# Substitutions in a nanobody modeled against integration host factor subunit beta

Target, bacterial integration host factor subunit beta: MTRSDLINRLCQLHPEMDHQLIEGAVSIFFLEIVSTLQRDDRVELRGLGSFCLRKREKRMARNPKTGEPVPVEEKWIPFFKAGKKLRVAINQKSPS

Starting nanobody, numbered sequentially along the chain: QVQLVETGGGLVQAGGSLRLSCAASGRTSSIKLMAWFRQAPGTEREFVALISRRGVPLYADSVKGRFVISRDNDKNMAYLQMNSLKSEDTAIYYCGAALALNLLALSKESFYDYWGQGTQVTVSS

Co-folded model of the target and the binder:
Amino acid sequence: MTRSDLINRLCQLHPEMDHQLIEGAVSIFFLEIVSTLQRDDRVELRGLGSFCLRKREKRMARNPKTGEPVPVEEKWIPFFKAGKKLRVAINQKSPS
Amino acid sequence: QVQLVETGGGLVQAGGSLRLSCAASGRTSSIKLMAWFRQAPGTEREFVALISRRGVPLYADSVKGRFVISRDNDKNMAYLQMNSLKSEDTAIYYCGAALALNLLALSKESFYDYWGQGTQVTVSS
């Protein structure tokens, strides 16, 4: 699913909402997540969870072609922590 | 905790302009979105405009092209420049602040965590 696919789907599900309002809301959603992480801050997504940065420690991995060990340098990665509501919802499957 | 105070409301003739200000205090660094809503008598609080911490604005269709929202993060201020005012713009204008994000609830009053007391804007014909 692309960003454009998401916007089109949301417009179909919410025909009462102005298209430009939906488009702008999607844009703010993604841009604010990126900019908050760039400031090394936490962003809560109401009803879903939060994004923050996590340090990925230096480690040894394997070259997928040769199987030989290669070092993977320490770096910061975006990390999503699911909130309770989301964790409960994904374990309560609908019959359909 | 965040406190919000609106100023700049008043009486203006149709076609005129006003500039609203919203001063935020307290834990302002946590504010992700600032917004203006308005409420006319007998109606629900209506979305007018919002601005993200990054400065990305979003407008209700009814005010697009006439109103300009802006934000000064250093002074913890949000502004609403209202131009070409019409009688239907008459309402109490409220400043709201949200500490979190949501995909589609940004235009809903229930999404915002803190509100000011409101400032009256009256547009006479």
């Amino acid at each position: 699913m692309t960003r454009s696919d998401l916007i089109n789907r949301l417009c179909q599900l919410h025909p009462e909402m102005d298209h430009q309002l939906i488009e702008g809301a999607v844009s703010i959603f993604f841009l604010e997540i990126v900019s908050t992480l760039q400031r090394d801050d936490r962003v809560e997504l109401r009803g879903l969870g939060s994004f923050c940065l996590r340090k990925r420690e230096k480690r040894m991995a394997r070259n997928p072609k040769t199987g030989e060990p290669v070092p993977v340098e320490e770096k910061w990665i975006p990390f999503f922590k699911a909130g309770k509501k989301l964790r409960v919802a994904i374990n309560q499957k609908s019959p359909s | 905790q965040v406190q919000l105070v609106e100023t700049g409301g008043g009486l203006v003739q149709a076609g005129g302009s006003l500039r609203l200000s919203c001063a935020a205090s307290g834990r302002t660094s946590s504010i992700k979105l600032m917004a203006w809503f308005r409420q006319a008598p007998g109606t629900e609080r209506e979305f007018v405009a919002l601005i993200s911490r990054r400065g990305v604005p979003l407008y209700a269709d009814s005010v697009k092209g006439r109103f300009v929202i802006s934000r000064d993060n250093d002074k913890n201020m949000a502004y609403l420049q209202m131009n070409s005012l019409k009688s239907e713009d008459t309402a109490i204008y409220y400043c709201g602040a949200a500490l979190a994000l949501n995909l589609l609830a940004l235009s809903k009053e229930s999404f915002y965590d803190y509100w000011g007391q409101g400032t009256q804007v009256t547009v006479s014909s």

All structures and binding effects described here are computed, and none has been tested experimentally.

## 1. S52T and F111W

The S52T/F111W mutant is strongly disfavored by the calculation. In the baseline, initially the starting nanobody, CDR2 Ser52 hydrogen-bonds to target Glu32, while CDR3 Phe111 rests on target Arg46 and forms a backbone hydrogen bond with it. Both substitutions add bulk and may cause crowding, but the mutant has no reliable pose to show where.

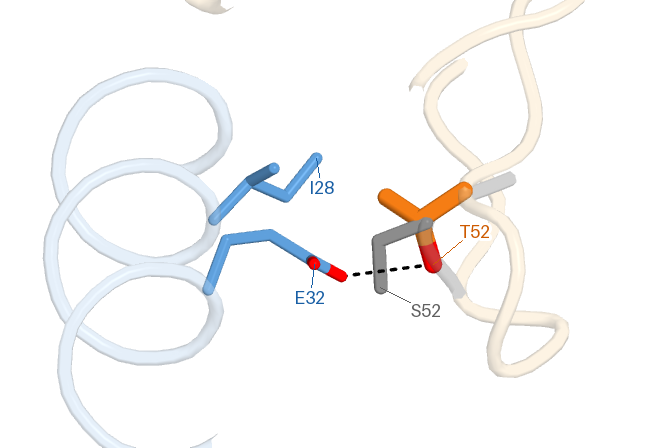
S52T beside target Ile28 and Glu32, with the old side chain in gray, the new one in orange and target residues in blue. Only one of the repeated predictions is pictured each time, with dashes for its possible hydrogen bonds; a bond that most other predictions lack is treated as absent in the text.

## 2. V56T and L101R

Combining V56T with L101R is predicted to be highly deleterious, leaving the binding mode uncertain. CDR2 Val56 touches target Ile28. CDR3 Leu101 lies against target Glu32, Val43 and Leu45, and its backbone hydrogen-bonds to that of target Glu44 and Arg46. A hydroxyl and a long, charged side chain probably suit these largely nonpolar contacts poorly.

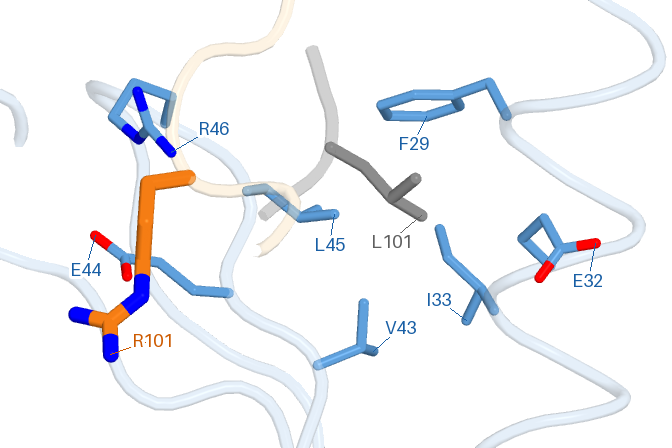
L101R, laid onto the baseline pose, near target Phe29, Glu32, Val43 and Leu45.

## 3. L101F and L103I

The calculation strongly disfavors L101F with L103I. In CDR3, Leu103 sits against Leu10, Val26 and Phe29 of the target helices. Both substitutions remain hydrophobic, yet no dependable complex emerges, suggesting that shape also matters at one or both positions.

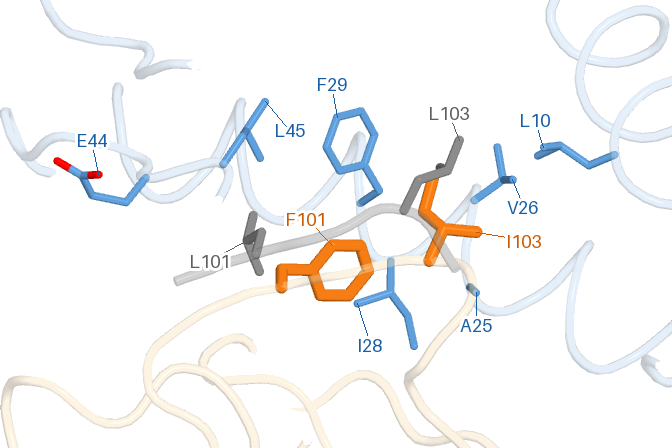
L101F and L103I with target Leu10, Val26, Phe29 and Leu45.

## 4. L101K, L103E and L104M

The triple mutant L101K/L103E/L104M is also predicted to be markedly deleterious and cannot be placed with confidence. CDR3 Leu104 normally meets target Leu10, His14 and Ile22. Methionine keeps that position nonpolar, so the cost of burying charges at 101 and 103 is the likelier cause, although nothing isolates it.

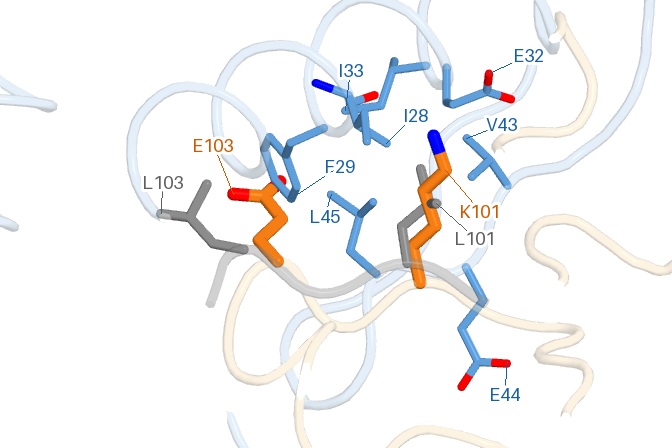
L101K and L103E, laid onto the baseline pose, near target Phe29, Glu32, Val43 and Leu45.

## 5. L58N

L58N alone is heavily disfavored by the calculation, which yields no trustworthy pose. CDR2 Leu58 covers Leu21, Gly24 and Ile28 along one face of a target helix. Leucine probably fits the shallow hollow left by the glycine, whereas asparagine brings a polar amide to a hydrophobic surface.

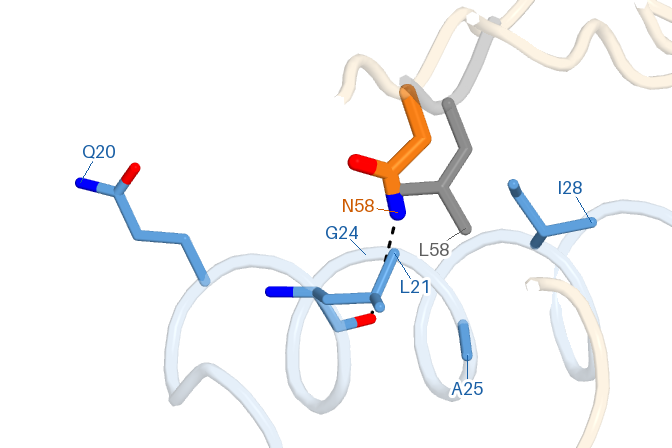
L58N beside target Leu21, Gly24 and Ile28.

## 6. F111M and D113H

Together, F111M and D113H are predicted to be severely deleterious. Both original CDR3 residues engage Arg46 in a target loop, Phe111 by packing and Asp113 through a salt bridge. Losing both the ring and the negative charge may release this arginine, though the mutant's contacts are unresolved.

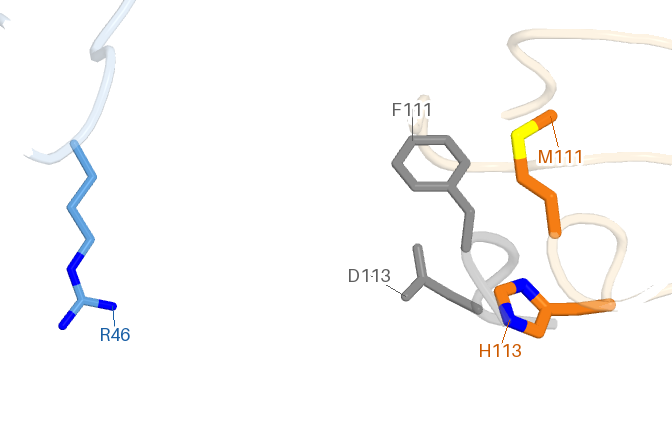
F111M and D113H with target Arg46.

## 7. L58F, S107T and F111K

The L58F/S107T/F111K mutant is strongly disfavored by the calculation and lacks a well-defined pose. Nanobody Leu58 and CDR3 Ser107 both contact target Leu21, and both become larger. Lysine at 111 would also bring a positive charge toward target Arg46. Crowding and repulsion are both plausible explanations.

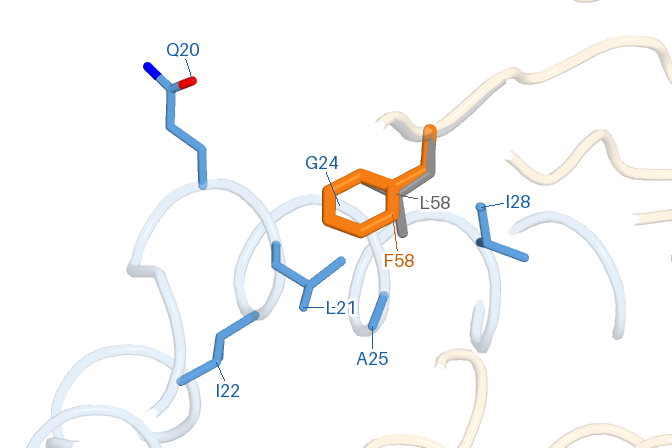
L58F, laid onto the baseline pose, near target Leu21, Gly24 and Ile28.

## 8. R54K, L58I and L106I

R54K, L58I and L106I are jointly predicted to be very deleterious, with no credible complex. CDR2 Arg54 binds target Glu32 through a backbone hydrogen bond, and CDR3 Leu106 contacts target Ala25 and Ile28. All three substitutions are conservative. Altered branching at the already sensitive position 58 is a reasonable suspect, but an unconfirmed one.

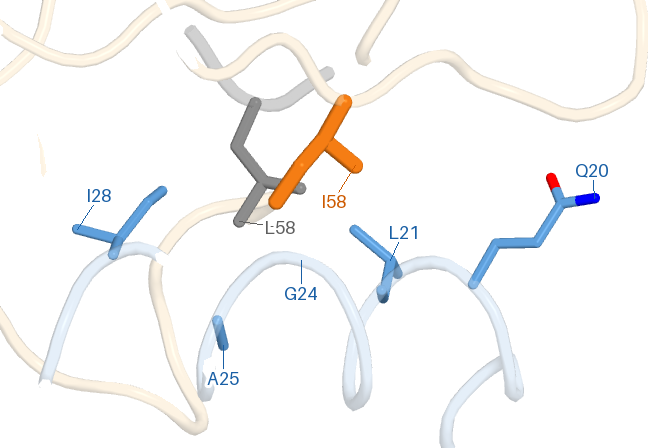
L58I beside target Leu21, Gly24 and Ile28.

## 9. L104V and L106G

The calculation disfavors L104V with L106G by a wide margin and settles on no reliable arrangement. Valine shortens the nanobody's reach toward target Leu10, His14 and Ile22, while glycine removes the side chain facing target Ala25 and Ile28. Reduced hydrophobic burial and a more flexible CDR3 could both contribute.

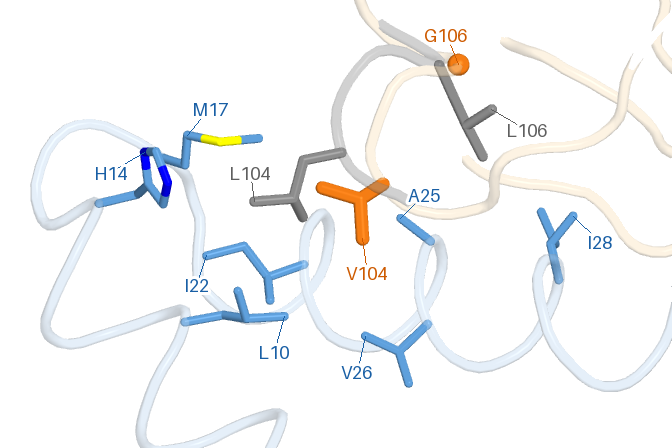
L104V and L106G, laid onto the baseline pose, near target Leu10, His14, Ile22, Ala25 and Ile28.

## 10. L58F

On its own, L58F is predicted to be highly deleterious, again leaving the pose uncertain. It could therefore account for mutant 7 unaided. The ring is hydrophobic but may be too large or rigid for the surface over target Gly24, between Leu21 and Ile28.

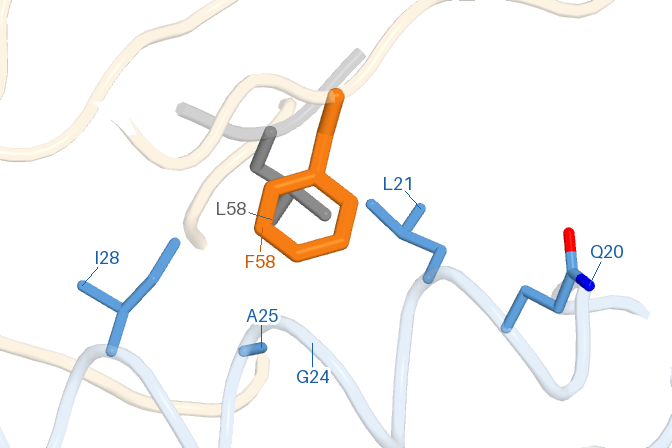
L58F with target Leu21, Gly24, Ala25 and Ile28.

## 11. N102S

N102S is favored by the calculation and becomes the baseline. This CDR3 position only grazes target Phe29 and Arg46, whether it holds asparagine or serine. Elsewhere, nanobody Leu106 loses its contact with target Ile28. These contacts do not explain the gain.

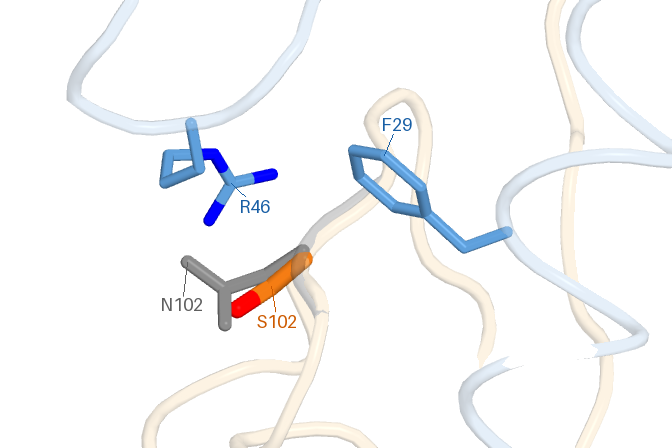
N102S near target Phe29 and Arg46.

## 12. R53T, L103G and D113Y

Adding R53T, L103G and D113Y to the new baseline is predicted to be markedly deleterious, and no convincing pose remains. Threonine removes the potential repulsion between CDR2 Arg53 and target Arg39. Any benefit is probably outweighed by losing the leucine against target Leu10, Val26 and Phe29, along with the salt bridge to target Arg46.

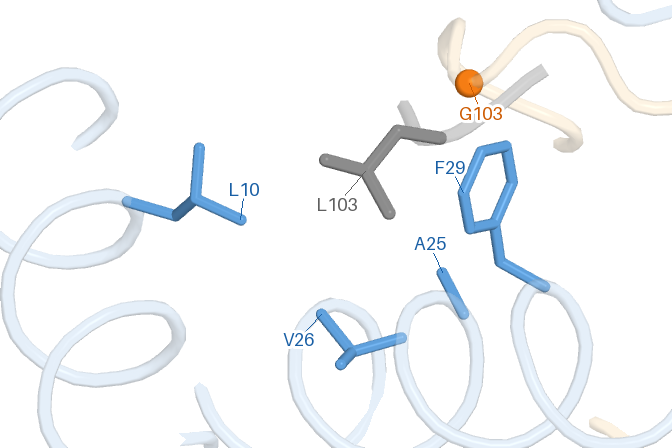
L103G, laid onto the baseline pose, near target Leu10, Ala25, Val26 and Phe29.

## 13. K32E, V56F and A100G

The K32E/V56F/A100G mutant is predicted to be beneficial, and all three substitutions are carried forward. Where nanobody Val56 touched target Ile28, Phe56 spreads over target Leu31, Glu32 and Ser35. In CDR3, Ala100 packed against target Glu44 and Arg46, which Gly100 only brushes. CDR1 position 32 trades contact with target Val43 for contact with target Glu32, bringing like charges together.

Meanwhile, nanobody Arg53 leaves target Arg39, gaining a salt bridge to target Asp41 and a backbone hydrogen bond to target Glu32. Nanobody Arg54 now packs against that glutamate too. Broader packing and the better charge pairing of Arg53 may explain the gain, but no single substitution can be credited.

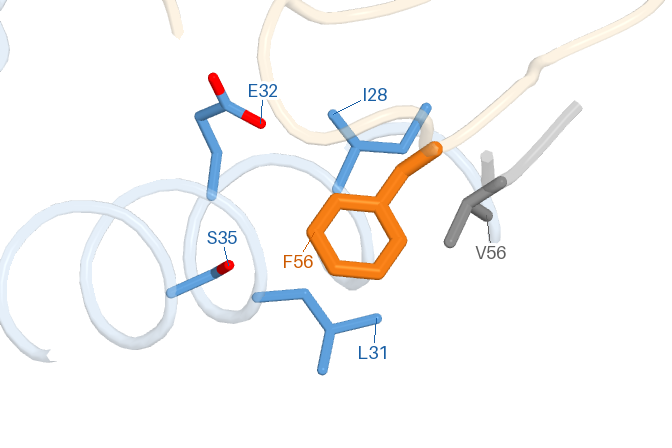
V56F with target Ile28, Leu31, Glu32 and Ser35.

## 14. R54N and L106I

The calculation favors R54N with L106I, and this mutant becomes the baseline. Nanobody Arg54 lay against target Glu32, Ser35 and Arg39, close to the positive charge of the last. Asn54 keeps the backbone hydrogen bond and adds hydrogen bonds to target Glu32, Thr36 and Arg39. A neutral amide can both donate and accept, which suits this mixed polar patch.

Nanobody Ile106 contacts target Ala25 just as leucine did, so R54N is the likelier source of the gain, though it is not tested alone. The result also makes L106I a less likely cause of the loss in mutant 8.

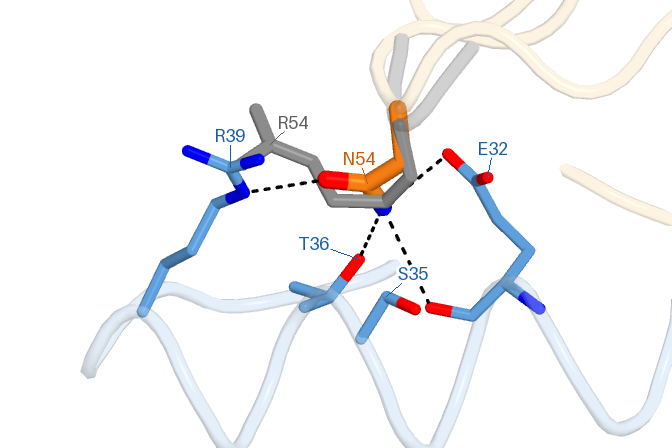
R54N with target Glu32, Ser35, Thr36 and Arg39.

## 15. L101N

L101N is predicted to be severely deleterious and has no dependable binding mode. In the baseline, nanobody Leu101 nestles among target Phe29, Glu32, Val43 and Leu45. Asparagine could in principle keep the backbone bonds to target Glu44 and Arg46, so the loss suggests that leucine's nonpolar fit helps hold this segment in place.

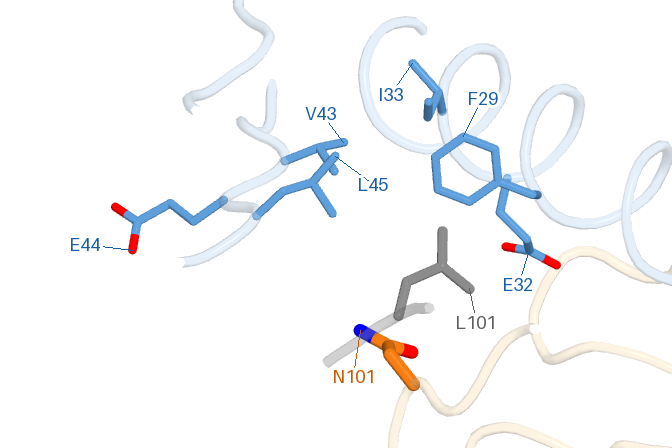
L101N among target Phe29, Glu32, Val43 and Leu45.

## 16. E32K, L101I and S102N

The E32K/L101I/S102N mutant is strongly disfavored by the calculation, with its pose unresolved. E32K would remove the like-charge pairing with target Glu32, and S102N alters a marginal contact with target Phe29. Both restore residues compatible with the starting complex. Suspicion therefore falls on isoleucine at 101, whose branch near the backbone may fit poorly, although the reversions could contribute.

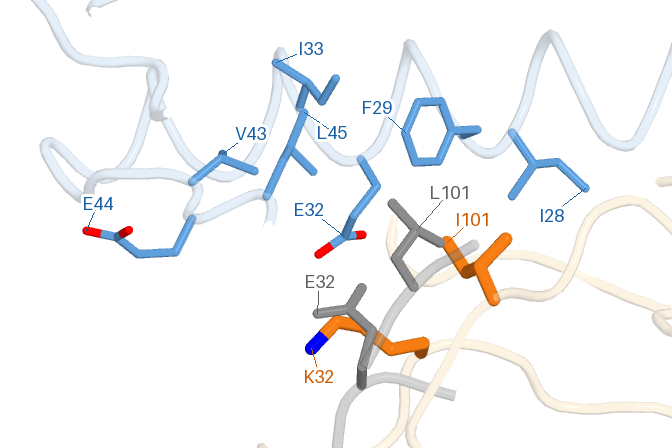
L101I and E32K near target Phe29, Glu32, Val43 and Leu45.

## Final design and what the predictions favor

The best design is mutant 14, which carries K32E, R54N, V56F, A100G, N102S and L106I. It has a confidently modeled interface and is favored by the calculation far above the starting nanobody.

Final sequence: QVQLVETGGGLVQAGGSLRLSCAASGRTSSIELMAWFRQAPGTEREFVALISRNGFPLYADSVKGRFVISRDNDKNMAYLQMNSLKSEDTAIYYCGAALGLSLLAISKESFYDYWGQGTQVTVSS

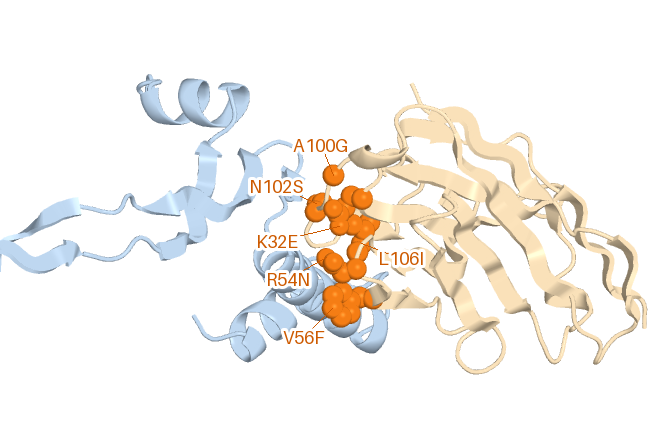
The final complex, with the target in pale blue, the nanobody in pale orange and side chains that differ from the start as orange spheres.

The predictions favor well-fitted leucines on this target's hydrophobic surfaces. Nanobody Leu58 covers the helix around target Gly24, and Leu101 sits between target Phe29 and the Val43–Leu45 strand while making backbone hydrogen bonds. Every mutant altering either is strongly disfavored, with single substitutions establishing this for L58N, L58F and L101N. Nanobody Leu103 and Leu104 extend the packing toward target Leu10, although they are varied only in combinations.

Around this core, the favored design places an aromatic residue at 56 against target Ile28 and Leu31, an aliphatic one at 106, and small residues at 100 and 102. Its polar contacts are complementary: Ser52 and Asn54 hydrogen-bond to target Glu32, Arg53 pairs with target Asp41, and Phe111 and Asp113 hold target Arg46.

The predictions argue against adding charge to the leucine positions, shrinking them or assuming that another hydrophobic residue will fit. They also suggest preserving the partners of target Arg46 and offering target Arg39 a neutral hydrogen-bonding group rather than a positive charge.